# Fitting a minibinder to bacterial ribosomal protein uL18

A surface rich in arginine, lysine and histidine poses a chemical problem: a binder must cover the scattered nonpolar patches while giving polar groups something in return for the water they lose. This site on the bacterial large ribosomal subunit protein uL18 is such a surface, spread across strands, loops and neighboring helices.

Target sequence: MSKKNGNELRKRRHQRLRQKVKGTAERPRLHVARTLRHIHVQVIDDVNGKTLVAASTLQSEIAGQIEGGKGSVEAAKIVGANIAAKAKAAGIEAVVFDRNGVQYHGAVKEFAEAAREAGLQF

Starting 72-residue minibinder: MEALFAELRRELSPGAVAEVRRIYETYMRVQAEDERHGRDPGGPPVTEADLKNFLRTMAEYRTAAEEAARRQ

In silico complex, binder last:
Amino acid sequence: MSKKNGNELRKRRHQRLRQKVKGTAERPRLHVARTLRHIHVQVIDDVNGKTLVAASTLQSEIAGQIEGGKGSVEAAKIVGANIAAKAKAAGIEAVVFDRNGVQYHGAVKEFAEAAREAGLQF
Amino acid sequence: MEALFAELRRELSPGAVAEVRRIYETYMRVQAEDERHGRDPGGPPVTEADLKNFLRTMAEYRTAAEEAARRQ
Repeated sequence: MSKKNGNELRKRRHQRLRQKVKGTAERPRLHVARTLRHIHVQVIDDVNGKTLVAASTLQSEIAGQIEGGKGSVEAAKIVGANIAAKAKAAGIEAVVFDRNGVQYHGAVKEFAEAAREAGLQF
Repeated sequence: MEALFAELRRELSPGAVAEVRRIYETYMRVQAEDERHGRDPGGPPVTEADLKNFLRTMAEYRTAAEEAARRQ
């Protein structure tokens, strides 16, 4: 049994903290996954197990709007505006931002600010 | 995941299926590459169910775009 599980203790602490984030149809969970190259966003109804709206820098329509890197601040702003517009069209005004494991700076911060400026409440 | 693509193939154009497969494969490749280089993905992990639902949503958007283009 090799001991590479210092990570396991950290994971257990994170699990305790993040077990409180759950989305509903009325206030769905905003999930953001950012890599160096891409940003993926879902608005999730955890009660019904459905994604209500989503956006990604991998979508052809969004990728064509991005002049810099697709994990960049510019990409984050475009995706933020896009997901907020999709949410509004679907009748979603407020979400719960899933902050577990997310550092709120850089592209994630810019994504969130752009989504809020476009009318998404969280 | 093969069951999802079998479902999509029955419902969508070959072009829409190819787009969603490209998105999935790029997503998995970049994730694996980041893990190999020890990079933190910068967000909570997605479940397999969430990934499947994400891909279904991408398929819906592509289908809607194809339909809009045909009406022009």

All structures and outcomes here come from computational prediction, and real binding may differ. Each round makes one or more swaps in the current lead, the best binder design so far, beginning with the starting sequence.

## Round 1: Y61N

Binder Y61, in helix 3, hydrogen bonds to the backbone of target A54 and rests against target K86. What does Y61N do?

The variant is expected to be a weaker binder, so Y61 stays. Its placement on the target is too uncertain to assign new contacts. Asparagine may be too short to reach the partners that tyrosine touches.

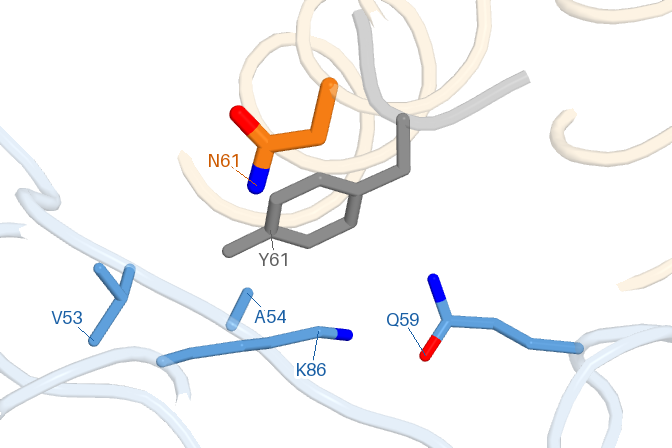
Y61N near target V53, A54, Q59 and K86, with the old side chain gray, the new one orange and target residues blue. Throughout, dashed lines are the polar contacts of just the one model drawn; some don't hold up in repeat predictions, and the text doesn't count them.

## Round 2: R39I

In the loop between binder helices 2 and 3, R39 lies against target L36. How does the nonpolar swap R39I fare?

Predicted affinity is about the same, and the swap is dropped. Isoleucine also meets target L36, suggesting that this contact needs only some hydrocarbon, which the stem of arginine already supplies.

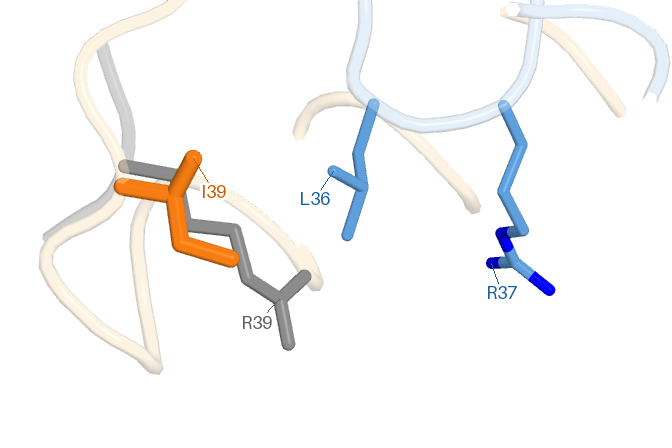
R39I beside target L36 and R37.

## Round 3: P41H/P44S

Binder loop residue P41 grazes target R34, while P44 contacts target H31, D98 and V102 and hydrogen bonds to H31 through its own backbone. What follows from P41H/P44S?

The pair is computed to be neutral and is not kept. The histidine only brushes target residues 32 to 35. The serine retains the H31 bond and adds bonds to target D98, but binder D50 loses its backbone bond to target Q42. Gains and losses may roughly cancel.

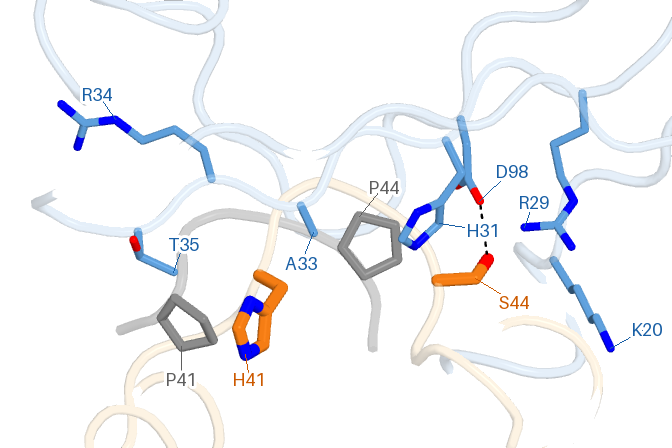
P41H/P44S with target residues including H31, R34, T35 and D98.

## Round 4: V30N

V30, in binder helix 2, sits against target T35. Does the polar swap V30N change anything?

Expected binding hardly moves, so valine remains. Asparagine still touches target T35. Binder D34 gains a hydrogen bond to the target L36 backbone as binder R22 loses one to the target L58 backbone, possibly an even trade.

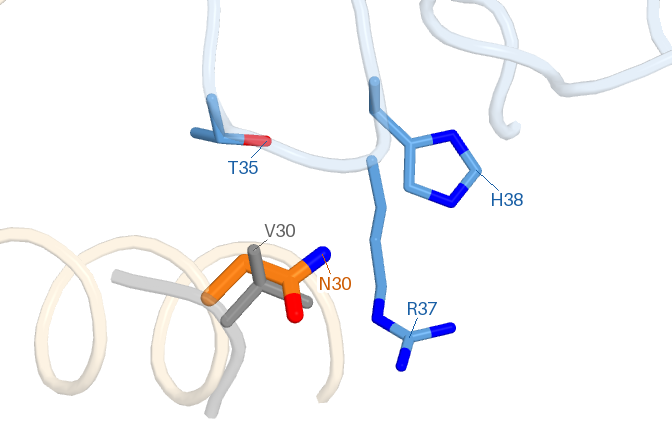
V30N near target T35, R37 and H38.

## Round 5: V46M

Binder loop residue V46 makes only glancing contact with target H31 and Q42. What happens with V46M?

This design is predicted to bind more tightly and becomes the current lead. Methionine settles against target A33 and H40, and binder F54 also gains contact with H40. Binder P44 trades target H31 and D98 for H14 and R18. A longer, flexible side chain probably covers strand surface that valine cannot reach.

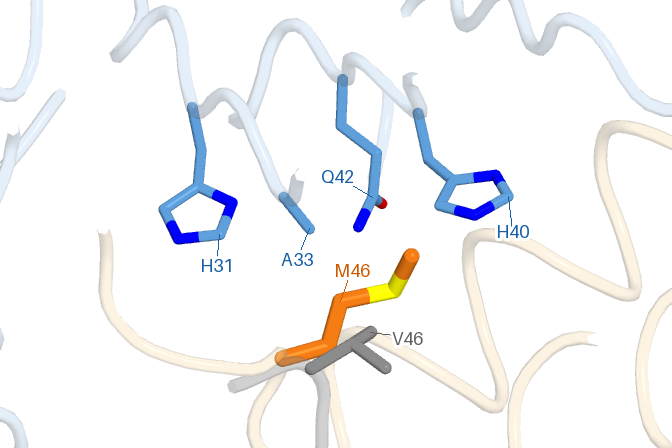
V46M among target H31, A33, H40 and Q42.

## Round 6: D40S/P44S

In the current lead's loop, D40 touches target R10 and forms a salt bridge with R13, while P44 meets target H14, R18 and G101. How does D40S/P44S compare?

It is expected to bind about equally well, and neither swap is retained. Binder S40 has no lasting target contact, but S44 hydrogen bonds to target H31 and the N100 backbone. Those bonds may offset the lost salt bridge.

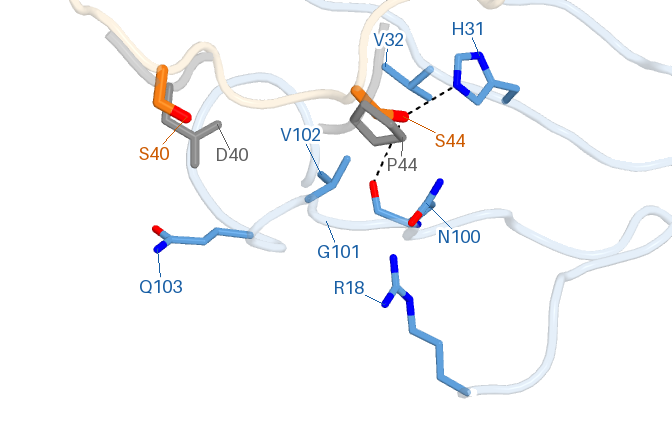
D40S/P44S with target residues including R18, H31, N100 and G101.

## Round 7: T26E/P44S

Binder T26, in helix 2, leans on target L58, and binder loop residue P44 on target H14, R18 and G101. What is the effect of T26E/P44S?

Predicted affinity stays level, leaving the current lead in place. Glutamate preserves the L58 contact, and serine again bonds to target H31 and the N100 backbone. Serine's hydrogen bonds may be worth about as much as proline's packing, though P44S is not tested alone.

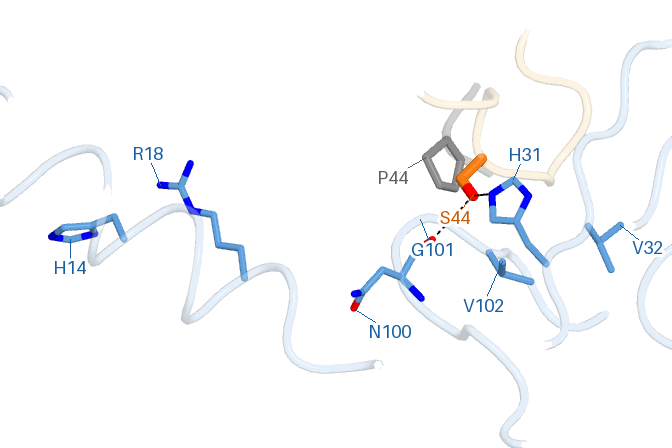
P44S near target H14, R18, H31 and N100.

## Round 8: E33D/E35D

In binder helix 2, E33 forms a salt bridge with target R37, and E35 with target K11. What comes of shortening both with E33D/E35D?

The change is computed to make little difference, so both glutamates stay. Binder D33 still pairs with target R37, while D35 switches to target R10. Long, flexible basic side chains can probably accommodate either length of acid.

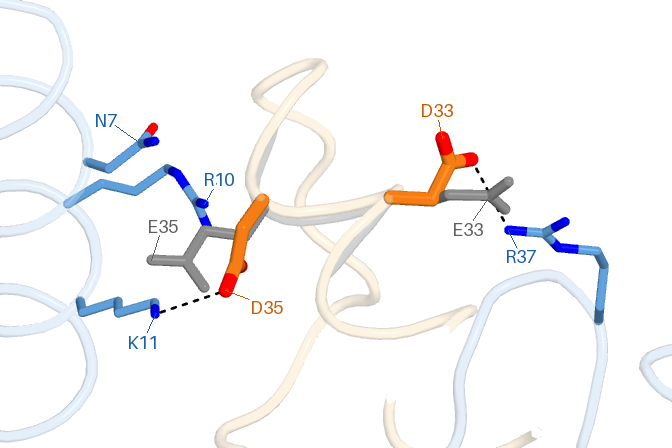
E33D/E35D with target N7, R10, K11 and R37.

## Round 9: R22F/D34Y

Also in binder helix 2, R22 hydrogen bonds to the target L58 backbone, and D34 skims target T35 and L36. How do the two rings of R22F/D34Y perform?

Binding is predicted to be much the same, and the pair is set aside. Phenylalanine lies against target L58 and tyrosine against target T35. The added packing may merely replace what is lost, including arginine's hydrogen bond.

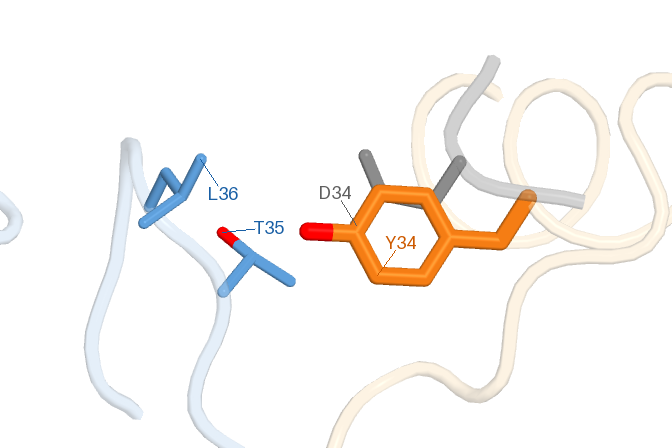
D34Y beside target T35 and L36.

## Round 10: D40Q/G43W

Binder D40 touches target R10 and pairs with R13, while G43, in the same loop, uses its backbone to hydrogen bond to target H14 and the G101 backbone. What does D40Q/G43W bring?

Predicted affinity is lower, and the current lead stands. Tryptophan spreads across target V32, A33, R34, V102, A107 and V108, but glutamine scarcely reaches target L36, and binder P44 loses target H14 and R18. The new packing apparently cannot repay the loop's lost contacts, although either swap could be responsible.

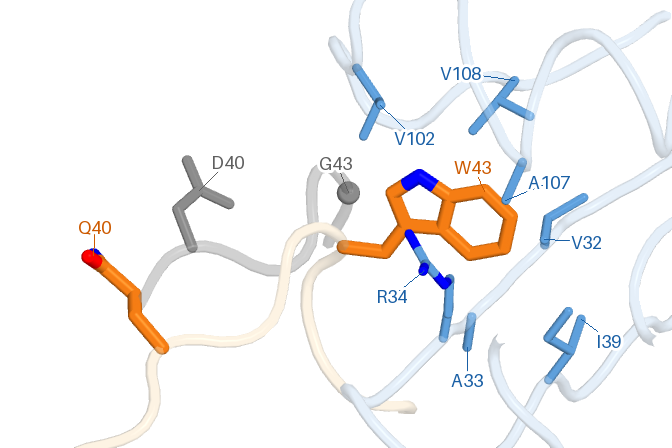
D40Q/G43W with target residues including V32, R34, V102 and V108.

## Round 11: T26F/M58Q

Binder T26 in helix 2 contacts target L58, and binder M58 in helix 3 contacts target A54 and Q59. Where does T26F/M58Q leave the design?

It is predicted to bind far more weakly and is discarded. No reliable bound arrangement emerges, so contacts cannot explain the drop. Phenylalanine might crowd target L58, or glutamine might put a polar amide where methionine packs well, but the two effects are not separated.

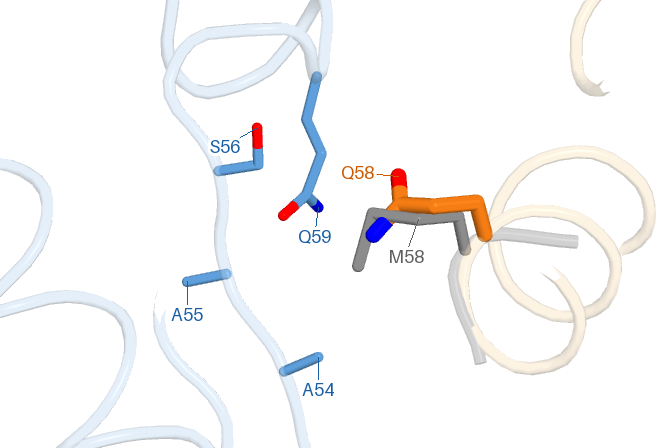
M58Q near target A54, A55, S56 and Q59.

## Round 12: V30E

V30 in binder helix 2 now touches both target T35 and R37. What does a negative charge, from V30E, do here?

The swap is computed to be favorable and enters the current lead. Glutamate keeps both contacts and adds a hydrogen bond to target T35. Nearby, binder Q31, D34 and P41 gain contacts with target T35 or L36. Its reach and its charge near target R37 may explain why it helps where asparagine, in an earlier lead, does not.

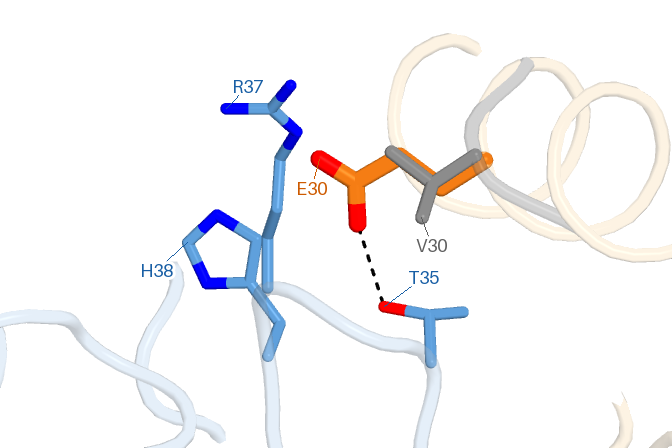
V30E beside target T35, R37 and H38.

## Round 13: D50E

Binder D50, in helix 3, forms a salt bridge with target R29 and bonds through its backbone to target Q42. Does the extra length of D50E matter?

Predicted affinity is essentially unchanged, so the swap is not adopted in this round. Glutamate makes the same two interactions, suggesting that either acid spans the gap. Contacts gained elsewhere bring no clear benefit.

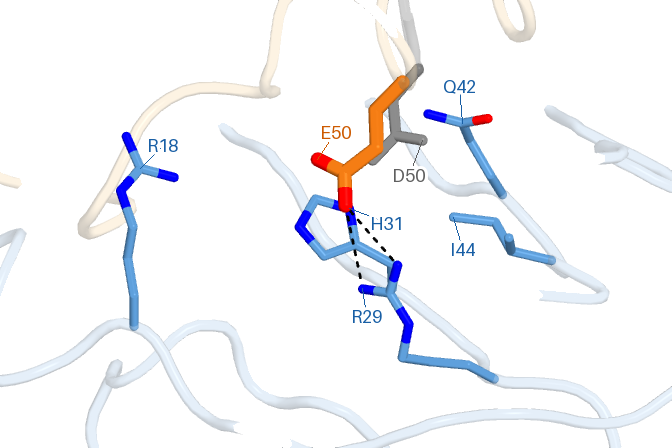
D50E with target R18, R29, H31, Q42 and I44.

## Round 14: P44T/D50E

Binder loop residue P44 rests on target H14 and R18, while D50 in helix 3 engages target R29 and Q42. What results from P44T/D50E?

The variant is expected to be a stronger binder, and both swaps carry forward. Threonine's backbone hydrogen bonds to target H31 and the V32 backbone, and its side chain to the target N100 backbone. Glutamate keeps its partners and adds packing with target I44.

Since D50E alone is neutral, P44T probably drives the gain, perhaps with help from the longer acid. Unlike proline, threonine offers both a backbone NH and a hydroxyl.

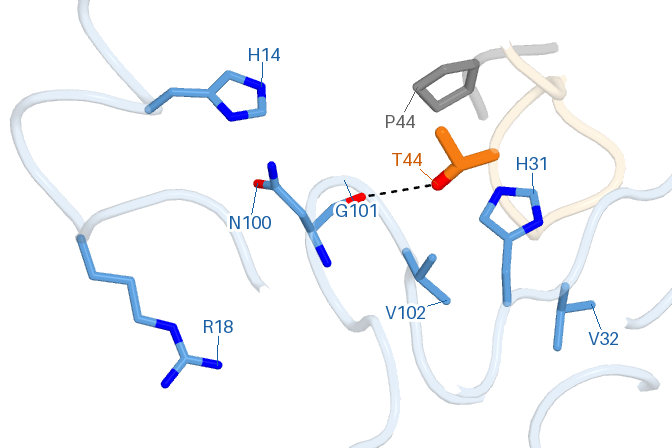
P44T among target H14, R18, H31, V32 and N100.

## Round 15: N53Q

N53, in binder helix 3, hydrogen bonds to the backbone of target G49. How does the longer amide of N53Q fare?

The computed effect is negligible, and the current lead is unchanged. Glutamine gives up that bond and lies against target K50, apparently exchanging one modest contact for another.

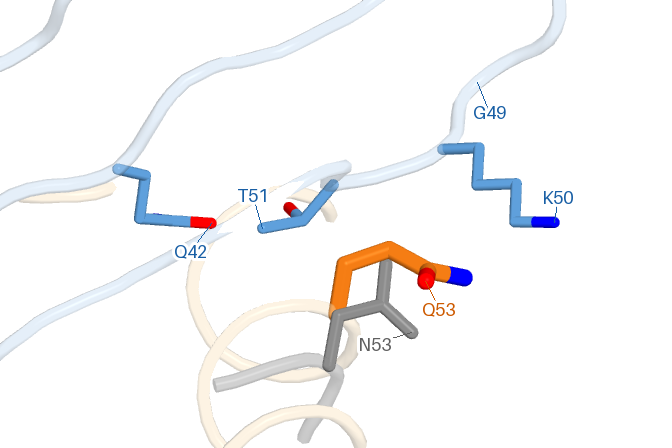
N53Q near target Q42, G49, K50 and T51.

## Round 16: T26I

Binder T26 in helix 2 still rests against target L58. What happens when T26I makes it fully nonpolar?

No real shift in affinity is predicted, so threonine stays. Isoleucine touches the same leucine, which suggests that threonine already provides the useful packing and that its hydroxyl matters little.

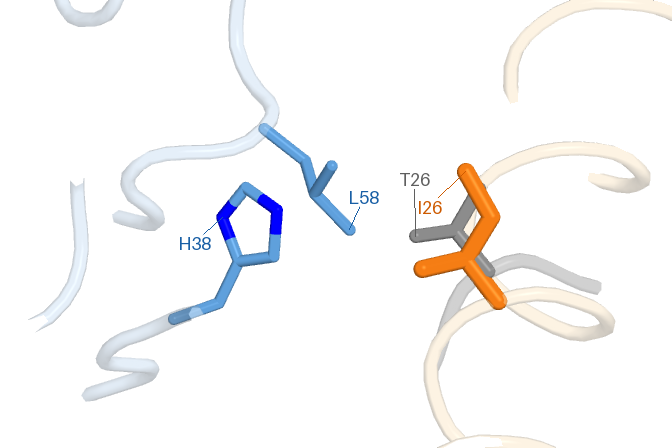
T26I beside target H38 and L58.

## Round 17: N53T/Y61Q

In binder helix 3, N53 bonds to the target G49 backbone, while Y61 bonds to the target A54 backbone and contacts target A54 and K86. What does N53T/Y61Q do?

Predicted affinity is higher, and both swaps join the current lead. Threonine hydrogen bonds to target T51, while glutamine preserves the A54 bond and K86 contact. Binder T57 gains a bond to the target T51 backbone, although it and binder F54 each lose some packing.

Glutamine may have the reach that asparagine lacks at position 61, making a ring unnecessary. Neither swap is tested alone, so the gain belongs to the pair.

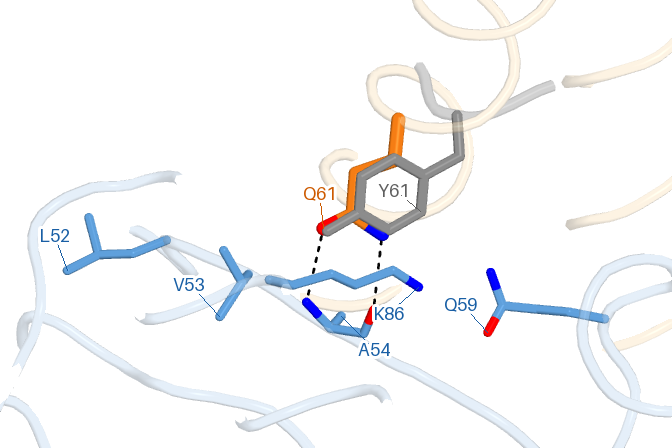
Y61Q near target V53, A54, Q59 and K86.

## What uL18 wants from a binder

The best design overall carries V30E/P44T/V46M/D50E/N53T/Y61Q. It is predicted to bind far more tightly than the start, with a confidently modelled interface.

Final sequence: MEALFAELRRELSPGAVAEVRRIYETYMREQAEDERHGRDPGGTPMTEAELKTFLRTMAEQRTAAEEAARRQ

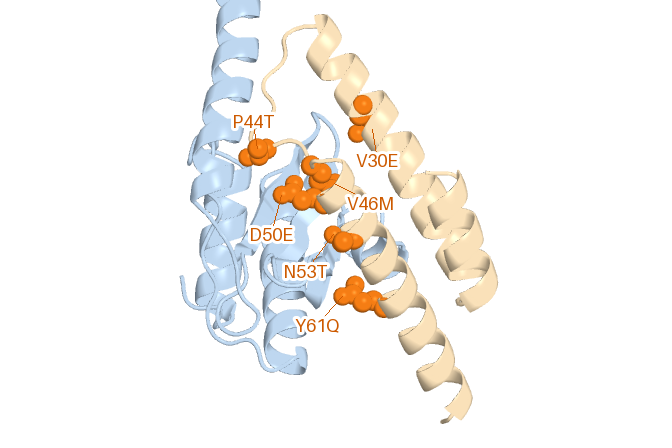
The final complex, with the target pale blue, the binder pale orange and side chains that differ from the start as orange spheres.

The predictions favor nonpolar side chains over the target's strands: binder M46 on target A33 and H40, F54 on target H40, Q42 and A54, and M58 along target A54 to S56. Binder I23 and T26 cover target L58.

Around this packing, they favor polar groups with suitable reach. These include glutamate at binder position 30 for target T35 and R37, threonine at 44 for exposed target backbone, and an acid at 50 for target R29. Binder T53 and Q61 are favored together, bonding to target T51 and the A54 backbone.

Swaps that merely preserve or trade a contact, such as R39I, T26I and N53Q, offer little predicted benefit. The changes computed to be unfavorable, and so best avoided, are a short amide at binder position 61, the exchange of loop bonds for bulk in D40Q/G43W, and especially the combination T26F/M58Q.